# Substitutions in a minibinder against a phage portal protein

Target, phage portal protein: MTEELLKEAEVLVEESNEEEIEFDFLKEIELANDAGVTRTVYAPNIVPGRVYRKAISLQYQTRQRMYKNDGKGKYEKDEKGHYIPLEATEESELGLLELQEEFLVEYFNNQFTVEELRNGLDARKYQETLDHAYNSALGNPTVEVKKK

Starting binder: SEKERTLDNLKTIIRKGTLPGYTKEEIGDIIINYLSEKLGMDKEKLKKKYSKDFFYKLAVALVRKEMN

In silico complex, binder last:
Amino acid sequence: MTEELLKEAEVLVEESNEEEIEFDFLKEIELANDAGVTRTVYAPNIVPGRVYRKAISLQYQTRQRMYKNDGKGKYEKDEKGHYIPLEATEESELGLLELQEEFLVEYFNNQFTVEELRNGLDARKYQETLDHAYNSALGNPTVEVKKK
Amino acid sequence: SEKERTLDNLKTIIRKGTLPGYTKEEIGDIIINYLSEKLGMDKEKLKKKYSKDFFYKLAVALVRKEMN
């Protein structure tokens, strides 16, 4: 049993390694104006270190808002090793969203404002786009690889 | 079950990358804890047998398998 489960885990990881994970960095965003006419805004060719540092800051600000902590970097964990979620409120959710929006604007080198983002980006793509910018800045590959 | 609860948590975390604030190492620790409990194996023995990267990759692979 023990060896069988470990062999299964090893097979799963090996199969994952055979998939070529493509770094799908966020390269562009489409923003609509009040008339519904879209424009394409392109990300800079590189992610500057200042944006990378802000992505790290966003990671820790997100953790601090989502999980029980002492405000000094120590986080409470349950017996299974999971952080303990704080109860979400409108203030906490919208505050976190605003941090993500500000980061996306920085990722695009301030080529648009947060207000332009809120009014122009399709709401159906909104959270996905925010997540994509963050993961692009940290060098995280997308999880949804199309090899199956 | 405990497997299902662990996978649900990982599914949320991994779909959003590290956006919920978890690092790749912390995601790996969730899997280490799960394997240690399920197998009755010491966590340090698991860490000696496999690299840190292995545990993160396993978490990603489990989430991908659940979604298919």
């Amino acid at each position: 049993m023990t060896e069988e489960l470990l062999k299964e885990a090893e097979v799963l990881v090996e199969e994952s390694n055979e998939e070529e994970i493509e770094f799908d960095f966020l390269k562009e965003i489409e923003l609509a104006n009040d008339a519904g006419v879209t424009r394409t805004v392109y990300a800079p060719n590189i992610v500057p270190g200042r944006v990378y540092r802000k992505a790290i800051s966003l990671q820790y600000q997100t953790r601090q808002r989502m999980y029980k902590n002492d405000g000094k970097g120590k986080y409470e964990k349950d017996e299974k090793g999971h952080y303990i979620p704080l109860e979400a409120t409108e203030e906490s959710e919208l505050g976190l969203l605003e941090l993500q929006e500000e980061f996306l604007v920085e990722y695009f080198n301030n080529q648009f404002t947060v207000e332009e983002l809120r009014n122009g980006l399709d709401a159906r793509k909104y959270q996905e786009t925010l997540d994509h910018a963050y993961n692009s800045a940290l060098g995280n590959p997308t999880v949804e690889v199309k090899k199956k | 079950s405990e497997k299902e609860r662990t996978l649900d948590n990982l599914k949320t975390i991994i779909r959003k990358g590290t956006l919920p604030g978890y690092t790749k190492e912390e995601i790996g620790d969730i899997i280490i804890n799960y394997l240690s409990e399920k197998l009755g194996m010491d966590k340090e023995k698991l860490k000696k047998k496999y690299s840190k990267d292995f545990f993160y990759k396993l978490a990603v692979a489990l989430v991908r398998k659940e979604m298919n």

All structures and effects on binding were computed, and none was measured.

## Step 1. Asn9→Tyr/Asp53→Lys

In the binder's first helix, Asn9 lay against target His82 and hydrogen-bonded to it; Asp53, in helix 4, had no stable target contact. When introduced into the starting binder, the pair greatly improved predicted binding, and the variant became the incumbent. Tyr9 stayed against target His82 and hydrogen-bonded to the backbone of target Tyr83, while Lys53 remained unengaged. The pose shifted, and binder Thr18 lost its hydrogen bonds. The tyrosine may have anchored this target loop, but its effect was not isolated.

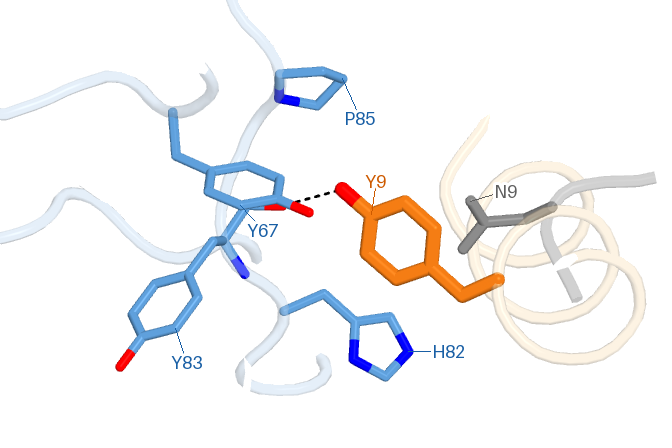
Asn9→Tyr (old side chain gray, new orange) with target Tyr67, His82, Tyr83 and Pro85 (blue). Throughout, dashed lines are the polar contacts of just the one model drawn; the discussion ignores those that don't recur across predictions.

## Step 2. Gly21→Asn/Asn33→Trp

Binder Gly21, in the loop after helix 1, hydrogen-bonded through its backbone to target Arg63; Asn33, in helix 2, had no lasting partner. The pair, compared with the incumbent, was predicted to reduce affinity sharply. No reliable complex emerged. The loop may need glycine's conformational freedom, although the bulky tryptophan could also have interfered.

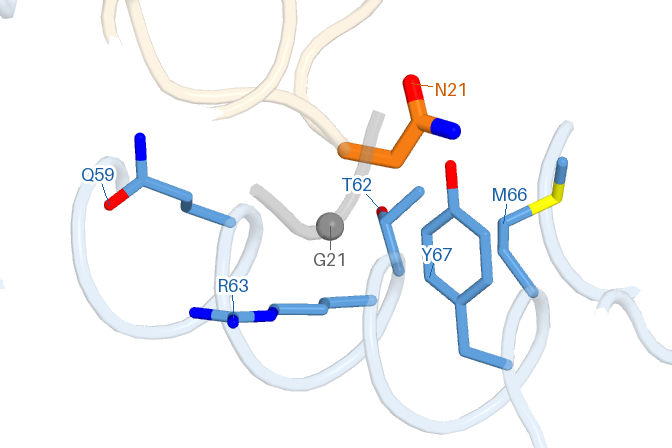
Gly21→Asn with target Arg63, Met66 and Tyr67.

## Step 3. Glu2→Lys/Tyr9→Asp

Binder Glu2 rested against target Asp78, Glu79 and Lys80, and binder Tyr9 engaged target His82 and Tyr83. With these substitutions, computed binding came out far weaker than for the incumbent. The binder could not be placed with confidence. Lysine should suit the acidic neighbours, so exchanging an aromatic ring for a carboxylate at position 9 seemed the likelier cause.

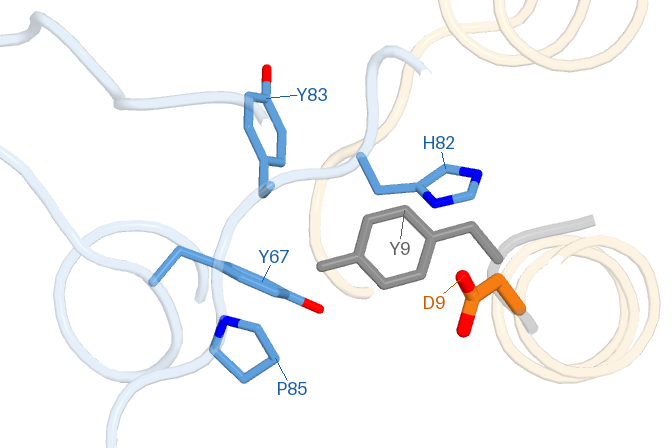
Tyr9→Asp with target His82, Tyr83 and Pro85.

## Step 4. Arg5→Lys/Gly17→Ile/Thr23→Glu/Met41→Leu

Binder Arg5 formed a salt bridge with target Asp78 and lay against target His82 and Pro85. In the binder's loops, Gly17 and Thr23 only grazed the target, and Met41 contacted target Leu6. When introduced together, the substitutions severely impaired predicted binding. The pose became uncertain. Losing arginine's broad guanidinium group or stiffening the loop at position 17 could have contributed.

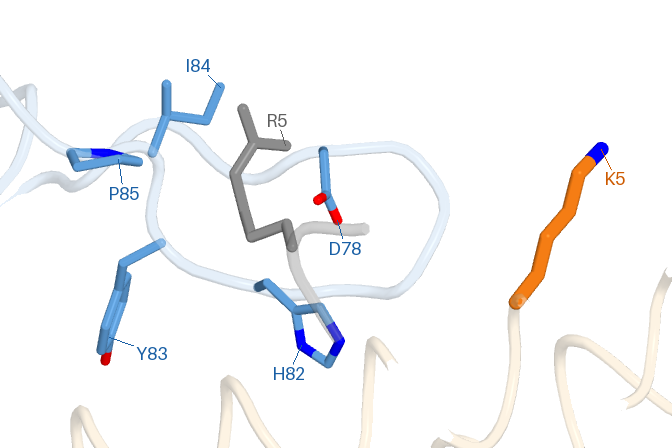
Arg5→Lys, superimposed on the earlier pose, with target Asp78, His82 and Pro85.

## Step 5. Pro20→Asn/Lys24→Ser

Binder Pro20 sat against target Met66 and made a backbone hydrogen bond to target Tyr67; binder Lys24 reached target Leu138 and Asn140. Relative to the incumbent, the pair was predicted to lower affinity greatly. No dependable pose was found, possibly because proline supplied both loop rigidity and a nonpolar surface for the methionine.

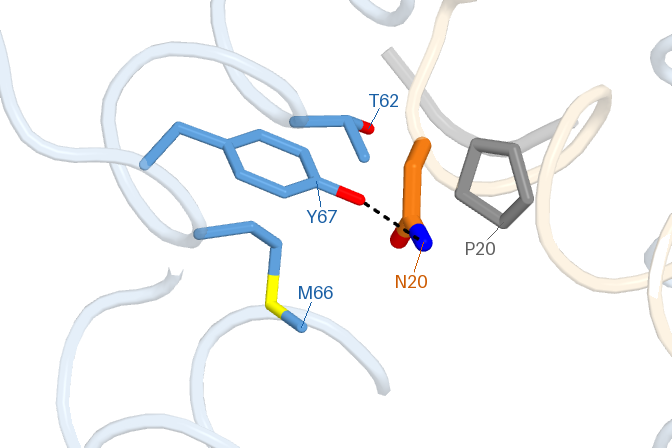
Pro20→Asn with target Thr62, Met66 and Tyr67.

## Step 6. Gly17→Ser/Tyr22→Asn/Asn33→Tyr/Tyr50→Ile

Binder Tyr22 packed against target Tyr67 and Tyr83, while binder Tyr50 touched target Leu6 and hydrogen-bonded to target Glu10. Binder Gly17 and Asn33 made little contact. With all four replaced, modelled binding was much weaker than the incumbent's. The new contacts could not be established, but removing two interfacial aromatic rings was a plausible cause.

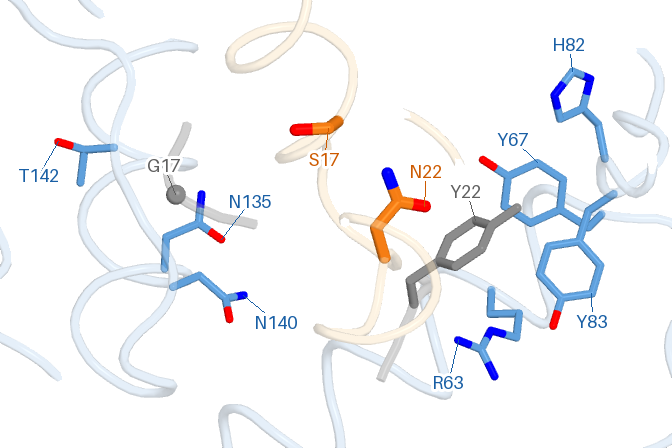
Tyr22→Asn and Gly17→Ser with target Tyr67, Tyr83, Asn135 and Asn140.

## Step 7. Ile13→Glu/Gly21→Lys

Ile13, in binder helix 1, had no persistent target contact, whereas the binder's Gly21 backbone bonded to target Arg63. When introduced, the pair strongly impaired predicted binding. No credible pose remained. This again suggested a need for glycine, though a charge at position 13 might have disturbed the binder's own fold.

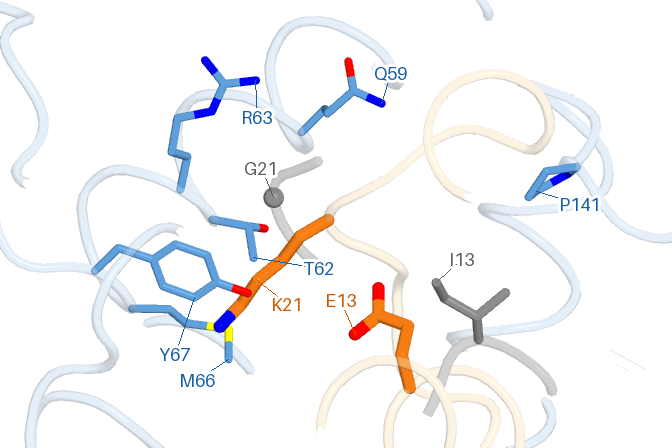
Gly21→Lys and Ile13→Glu, superimposed on the earlier pose, with target Arg63, Met66 and Pro141.

## Step 8. Glu26→Asp/Glu37→Arg

In binder helix 2, Glu26 formed a salt bridge with target Arg63 and a hydrogen bond with target Tyr83; Glu37 paired with target Lys80. These substitutions, compared with the incumbent, were predicted to reduce affinity greatly. Asp26 retained the glutamate's contacts, but Arg37 found no partner and the pose shifted. Charge reversal beside the lysine probably hurt, although the shorter aspartate may have contributed.

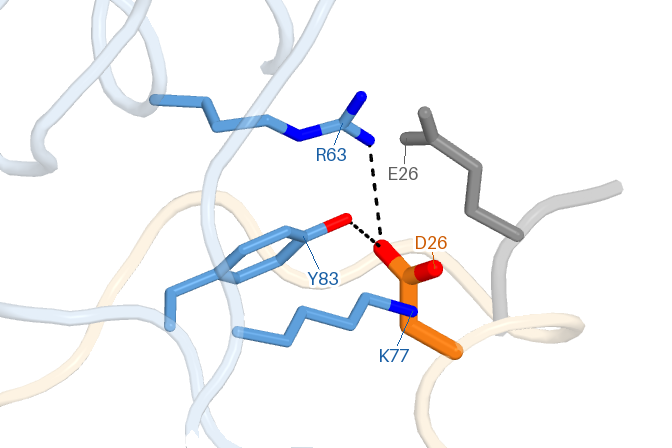
Glu26→Asp with target Arg63, Lys77 and Tyr83.

## Step 9. Glu2→Ser/Thr18→Tyr

Binder Glu2 lay close to the like charges of target Asp78 and Glu79, and Thr18, in the binder loop, touched target Tyr134 and Asn135. With this pair, computed binding came out stronger than for the incumbent, and both substitutions were carried forward. Ser2 hydrogen-bonded to target Glu79; Tyr18 hydrogen-bonded to target Asp131 and rested against target Tyr134. Relief of repulsion, the new aromatic contact or both could explain the gain.

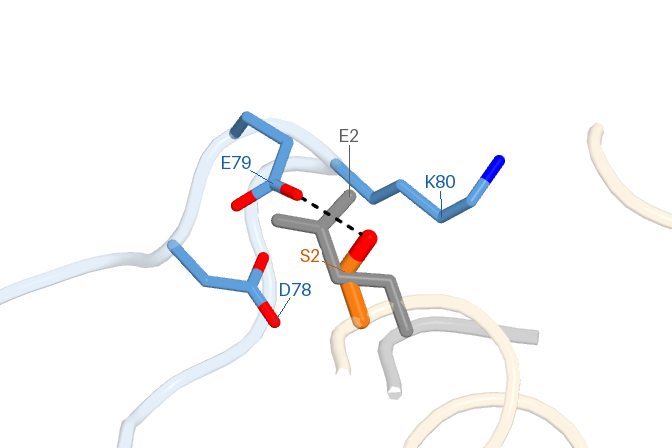
Glu2→Ser with target Asp78, Glu79 and Lys80.

## Step 10. Lys16→Asn/Tyr18→Phe

Both binder residues held target Asp131, Lys16 by a salt bridge and Tyr18 by a hydrogen bond. When introduced into the new incumbent, the pair severely impaired predicted binding. The complex was no longer well defined, perhaps because the aspartate lost its countercharge and a hydroxyl donor at once.

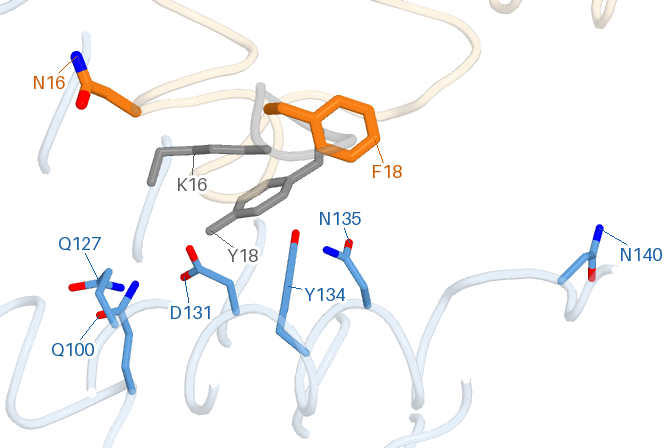
Tyr18→Phe and Lys16→Asn with target Asp131, Tyr134 and Asn135.

## Step 11. Phe54→Tyr/Leu58→Val

In binder helix 4, Phe54 contacted target Glu10 and Val13, and Leu58 contacted target Ala9 and Val13. The pair was predicted to roughly preserve the incumbent's affinity and was not retained. Tyr54 touched only target Glu10 and Val58 merely brushed the surface, while binder Leu62 reached target Ala9. That new contact may have offset the lost packing.

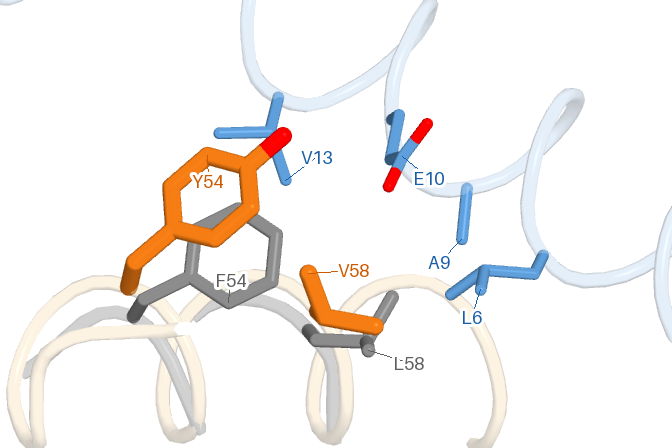
Leu58→Val and Phe54→Tyr with target Leu6, Ala9, Glu10 and Val13.

## Step 12. Gly21→Tyr/Glu26→Gln

Binder Gly21 and Glu26 both engaged target Arg63, through a backbone hydrogen bond and a salt bridge respectively. With both replaced, predicted binding came out far weaker than for the incumbent. No trustworthy pose was obtained. A bulky loop residue and a neutral amide may have undermined both links to the arginine.

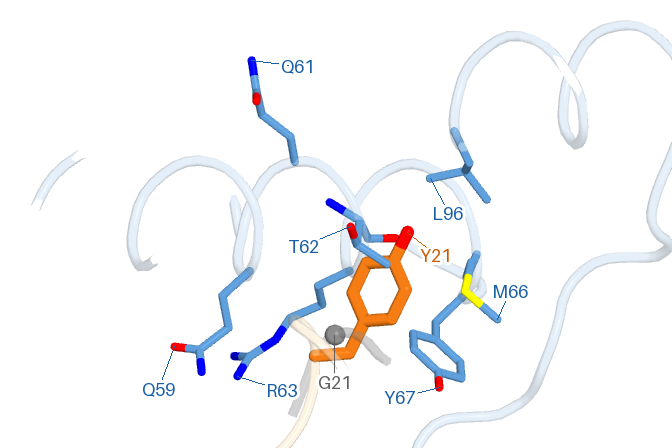
Gly21→Tyr, superimposed on the earlier pose, with target Thr62, Arg63 and Met66.

## Step 13. Arg15→Lys/Glu37→Asp/Phe54→Tyr/Phe55→Leu

Binder Glu37 paired with target Lys80, and binder Phe54 lay on target Glu10 and Val13; binder Arg15 and Phe55 had no regular target partners. When introduced together, the substitutions improved predicted binding, and all four entered the incumbent. Asp37 kept the salt bridge, and Tyr54 stayed on target Val13 while hydrogen-bonding to target Glu14. Lys15 and Leu55 remained unengaged. The new hydrogen bond may have helped, but the same tyrosine had not formed it in step 11, suggesting a dependence on context.

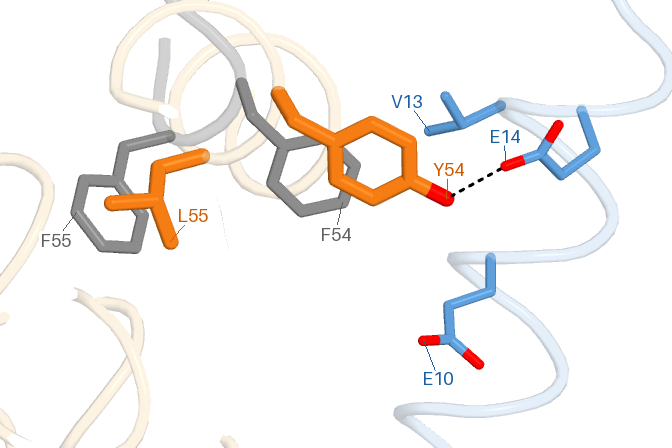
Phe54→Tyr and Phe55→Leu with target Glu10, Val13 and Glu14.

## Step 14. Gly21→Asp/Leu39→Tyr

Binder Gly21 bonded to target Arg63, and Leu39, in binder helix 2, nestled against target Leu5 and Leu6. The pair, compared with the incumbent, was predicted to reduce affinity drastically. As with every other replacement of Gly21, the pose was unresolved. This recurrence implicated the glycine, although it was never changed alone and Tyr39 might have crowded the target leucines.

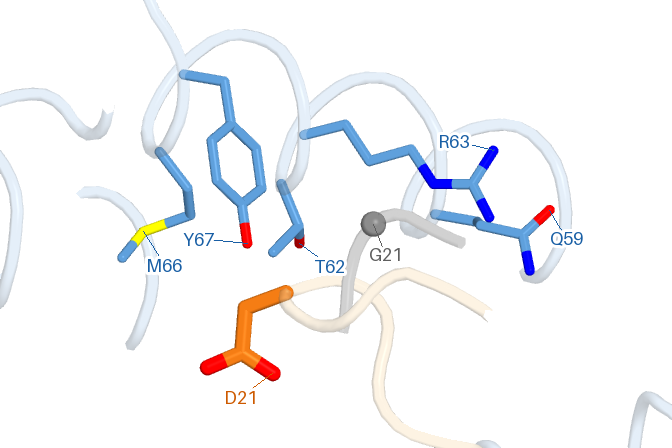
Gly21→Asp with target Gln59, Arg63 and Tyr67.

## Step 15. Met41→Ile/Tyr54→Met

Binder Met41 touched target Leu6, and binder Tyr54 engaged target Val13 and Glu14. With these substitutions, computed binding was about equal to that of the incumbent, which was kept. Ile41 scarcely reached the leucine, and Met54 retained the valine contact without the hydrogen bond. Binder Tyr50 gained packing against target Leu6, possibly compensating.

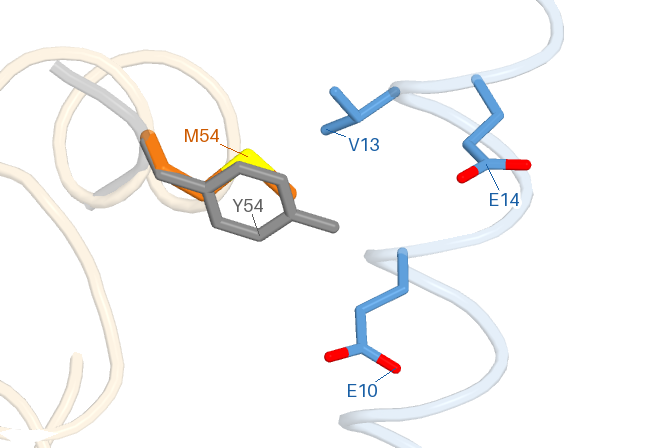
Tyr54→Met with target Glu10, Val13 and Glu14.

## Step 16. Ser2→Glu/Tyr22→Phe

Binder Ser2 hydrogen-bonded to target Glu79; binder Tyr22 lay against target Tyr67 and Tyr83 and bonded to the latter's backbone. When introduced, the pair had little effect on predicted binding and was not adopted. Glu2 again approached like charges, and Phe22 kept the ring contacts but lost the hydroxyl's bond. The ring therefore seemed the important feature at position 22. Tolerance of Glu2 also hinted that Tyr18 mattered more in step 9.

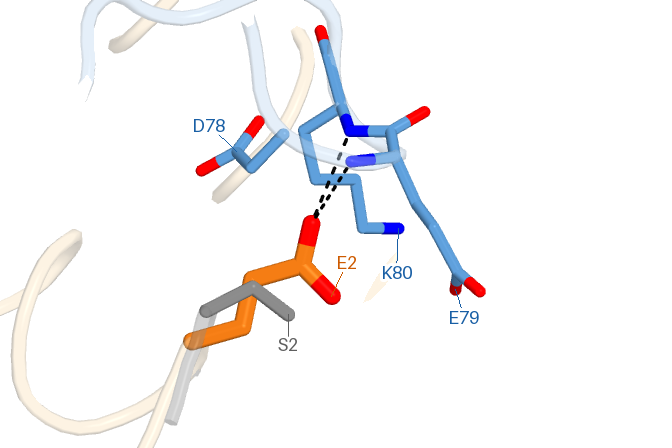
Ser2→Glu with target Asp78, Glu79 and Lys80.

## Step 17. Tyr18→Trp/Leu62→Trp

Binder Tyr18 engaged target Asp131 and Tyr134, and Leu62, in binder helix 4, contacted target Leu5 and Ala9. Relative to the incumbent, the pair was predicted to reduce affinity. Both tryptophans kept those partners, and Trp62 added target Glu8, but binder Asp37 lost its salt bridge and binder Tyr54 its hydrogen bond. The larger rings may have disturbed the fit elsewhere.

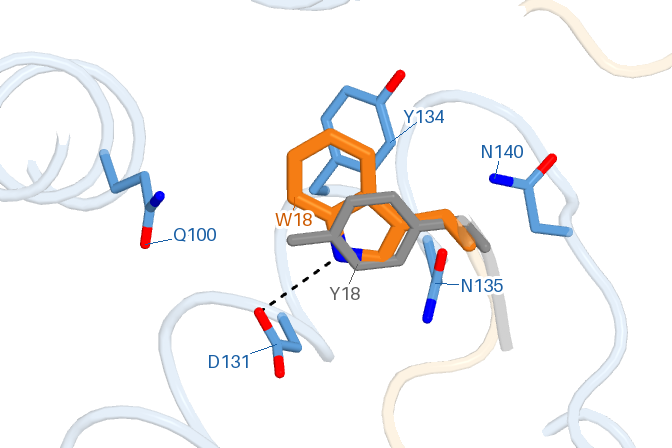
Tyr18→Trp with target Asp131, Tyr134 and Asn135.

## Step 18. Leu19→Lys/Tyr22→Leu/Lys49→His/Leu58→Ile

Binder Tyr22 contacted target Tyr67 and Tyr83, and binder Leu58 covered target Leu6, Ala9 and Glu10. Binder Leu19 only skimmed target Tyr67, and binder Lys49 had no consistent partner. With these substitutions, modelled binding came out much weaker than for the incumbent. No reliable pose was found. Loss of the ring at position 22 would agree with steps 6 and 16, but the other changes could not be excluded.

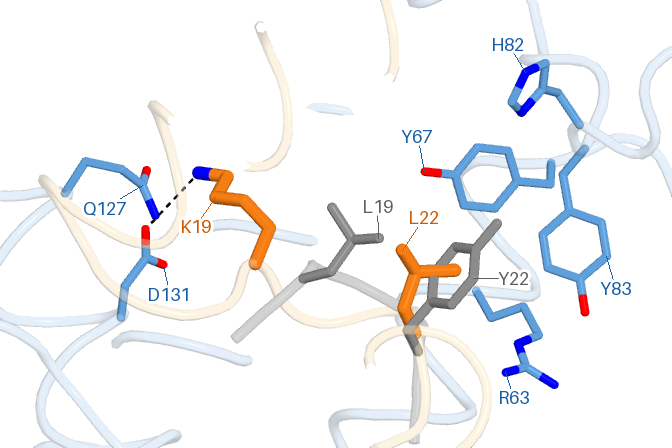
Tyr22→Leu and Leu19→Lys with target Arg63, Tyr67, Tyr83 and Asp131.

## Final design and interface preferences

The best design combined steps 1, 9 and 13 and was predicted to bind far more strongly than the starting binder.

Final binder: SSKERTLDYLKTIIKKGYLPGYTKEEIGDIIINYLSDKLGMDKEKLKKKYSKKYLYKLAVALVRKEMN

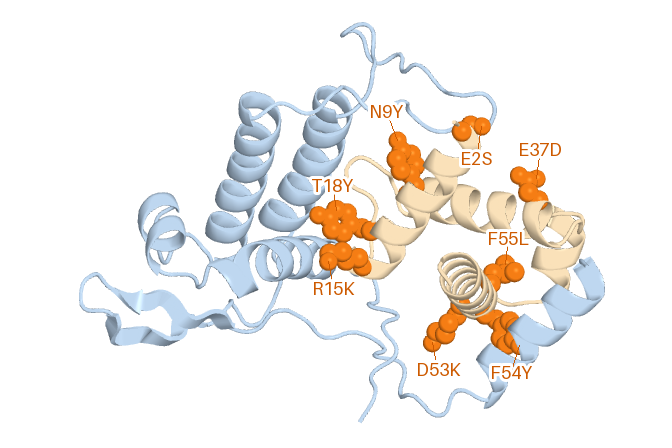
The final complex, with the target pale blue, the binder pale orange and side chains that differ from the start as orange spheres.

Because substitutions were always combined, individual preferences remained inferences. In the binder loop, the predictions favored Pro20, Gly21 and an aromatic ring at position 22 against target Arg63, Met66, Tyr67 and Tyr83. They favored binder Arg5 and Tyr9 beside target His82, and binder Lys16 and Tyr18 as polar partners for target Asp131. Acidic side chains at binder positions 26 and 37 suited target Arg63 and Lys80.

Along the target's N-terminal helix, the predictions favored largely hydrophobic residues at binder positions 39, 41, 54, 58 and 62, with some latitude at 41, 54 and 58. They disfavored variants that added a side chain at 21, removed the ring at 22, placed an acid at 9, reversed the charge at 37, stripped target Asp131 of its partners, or put tryptophan at both 18 and 62.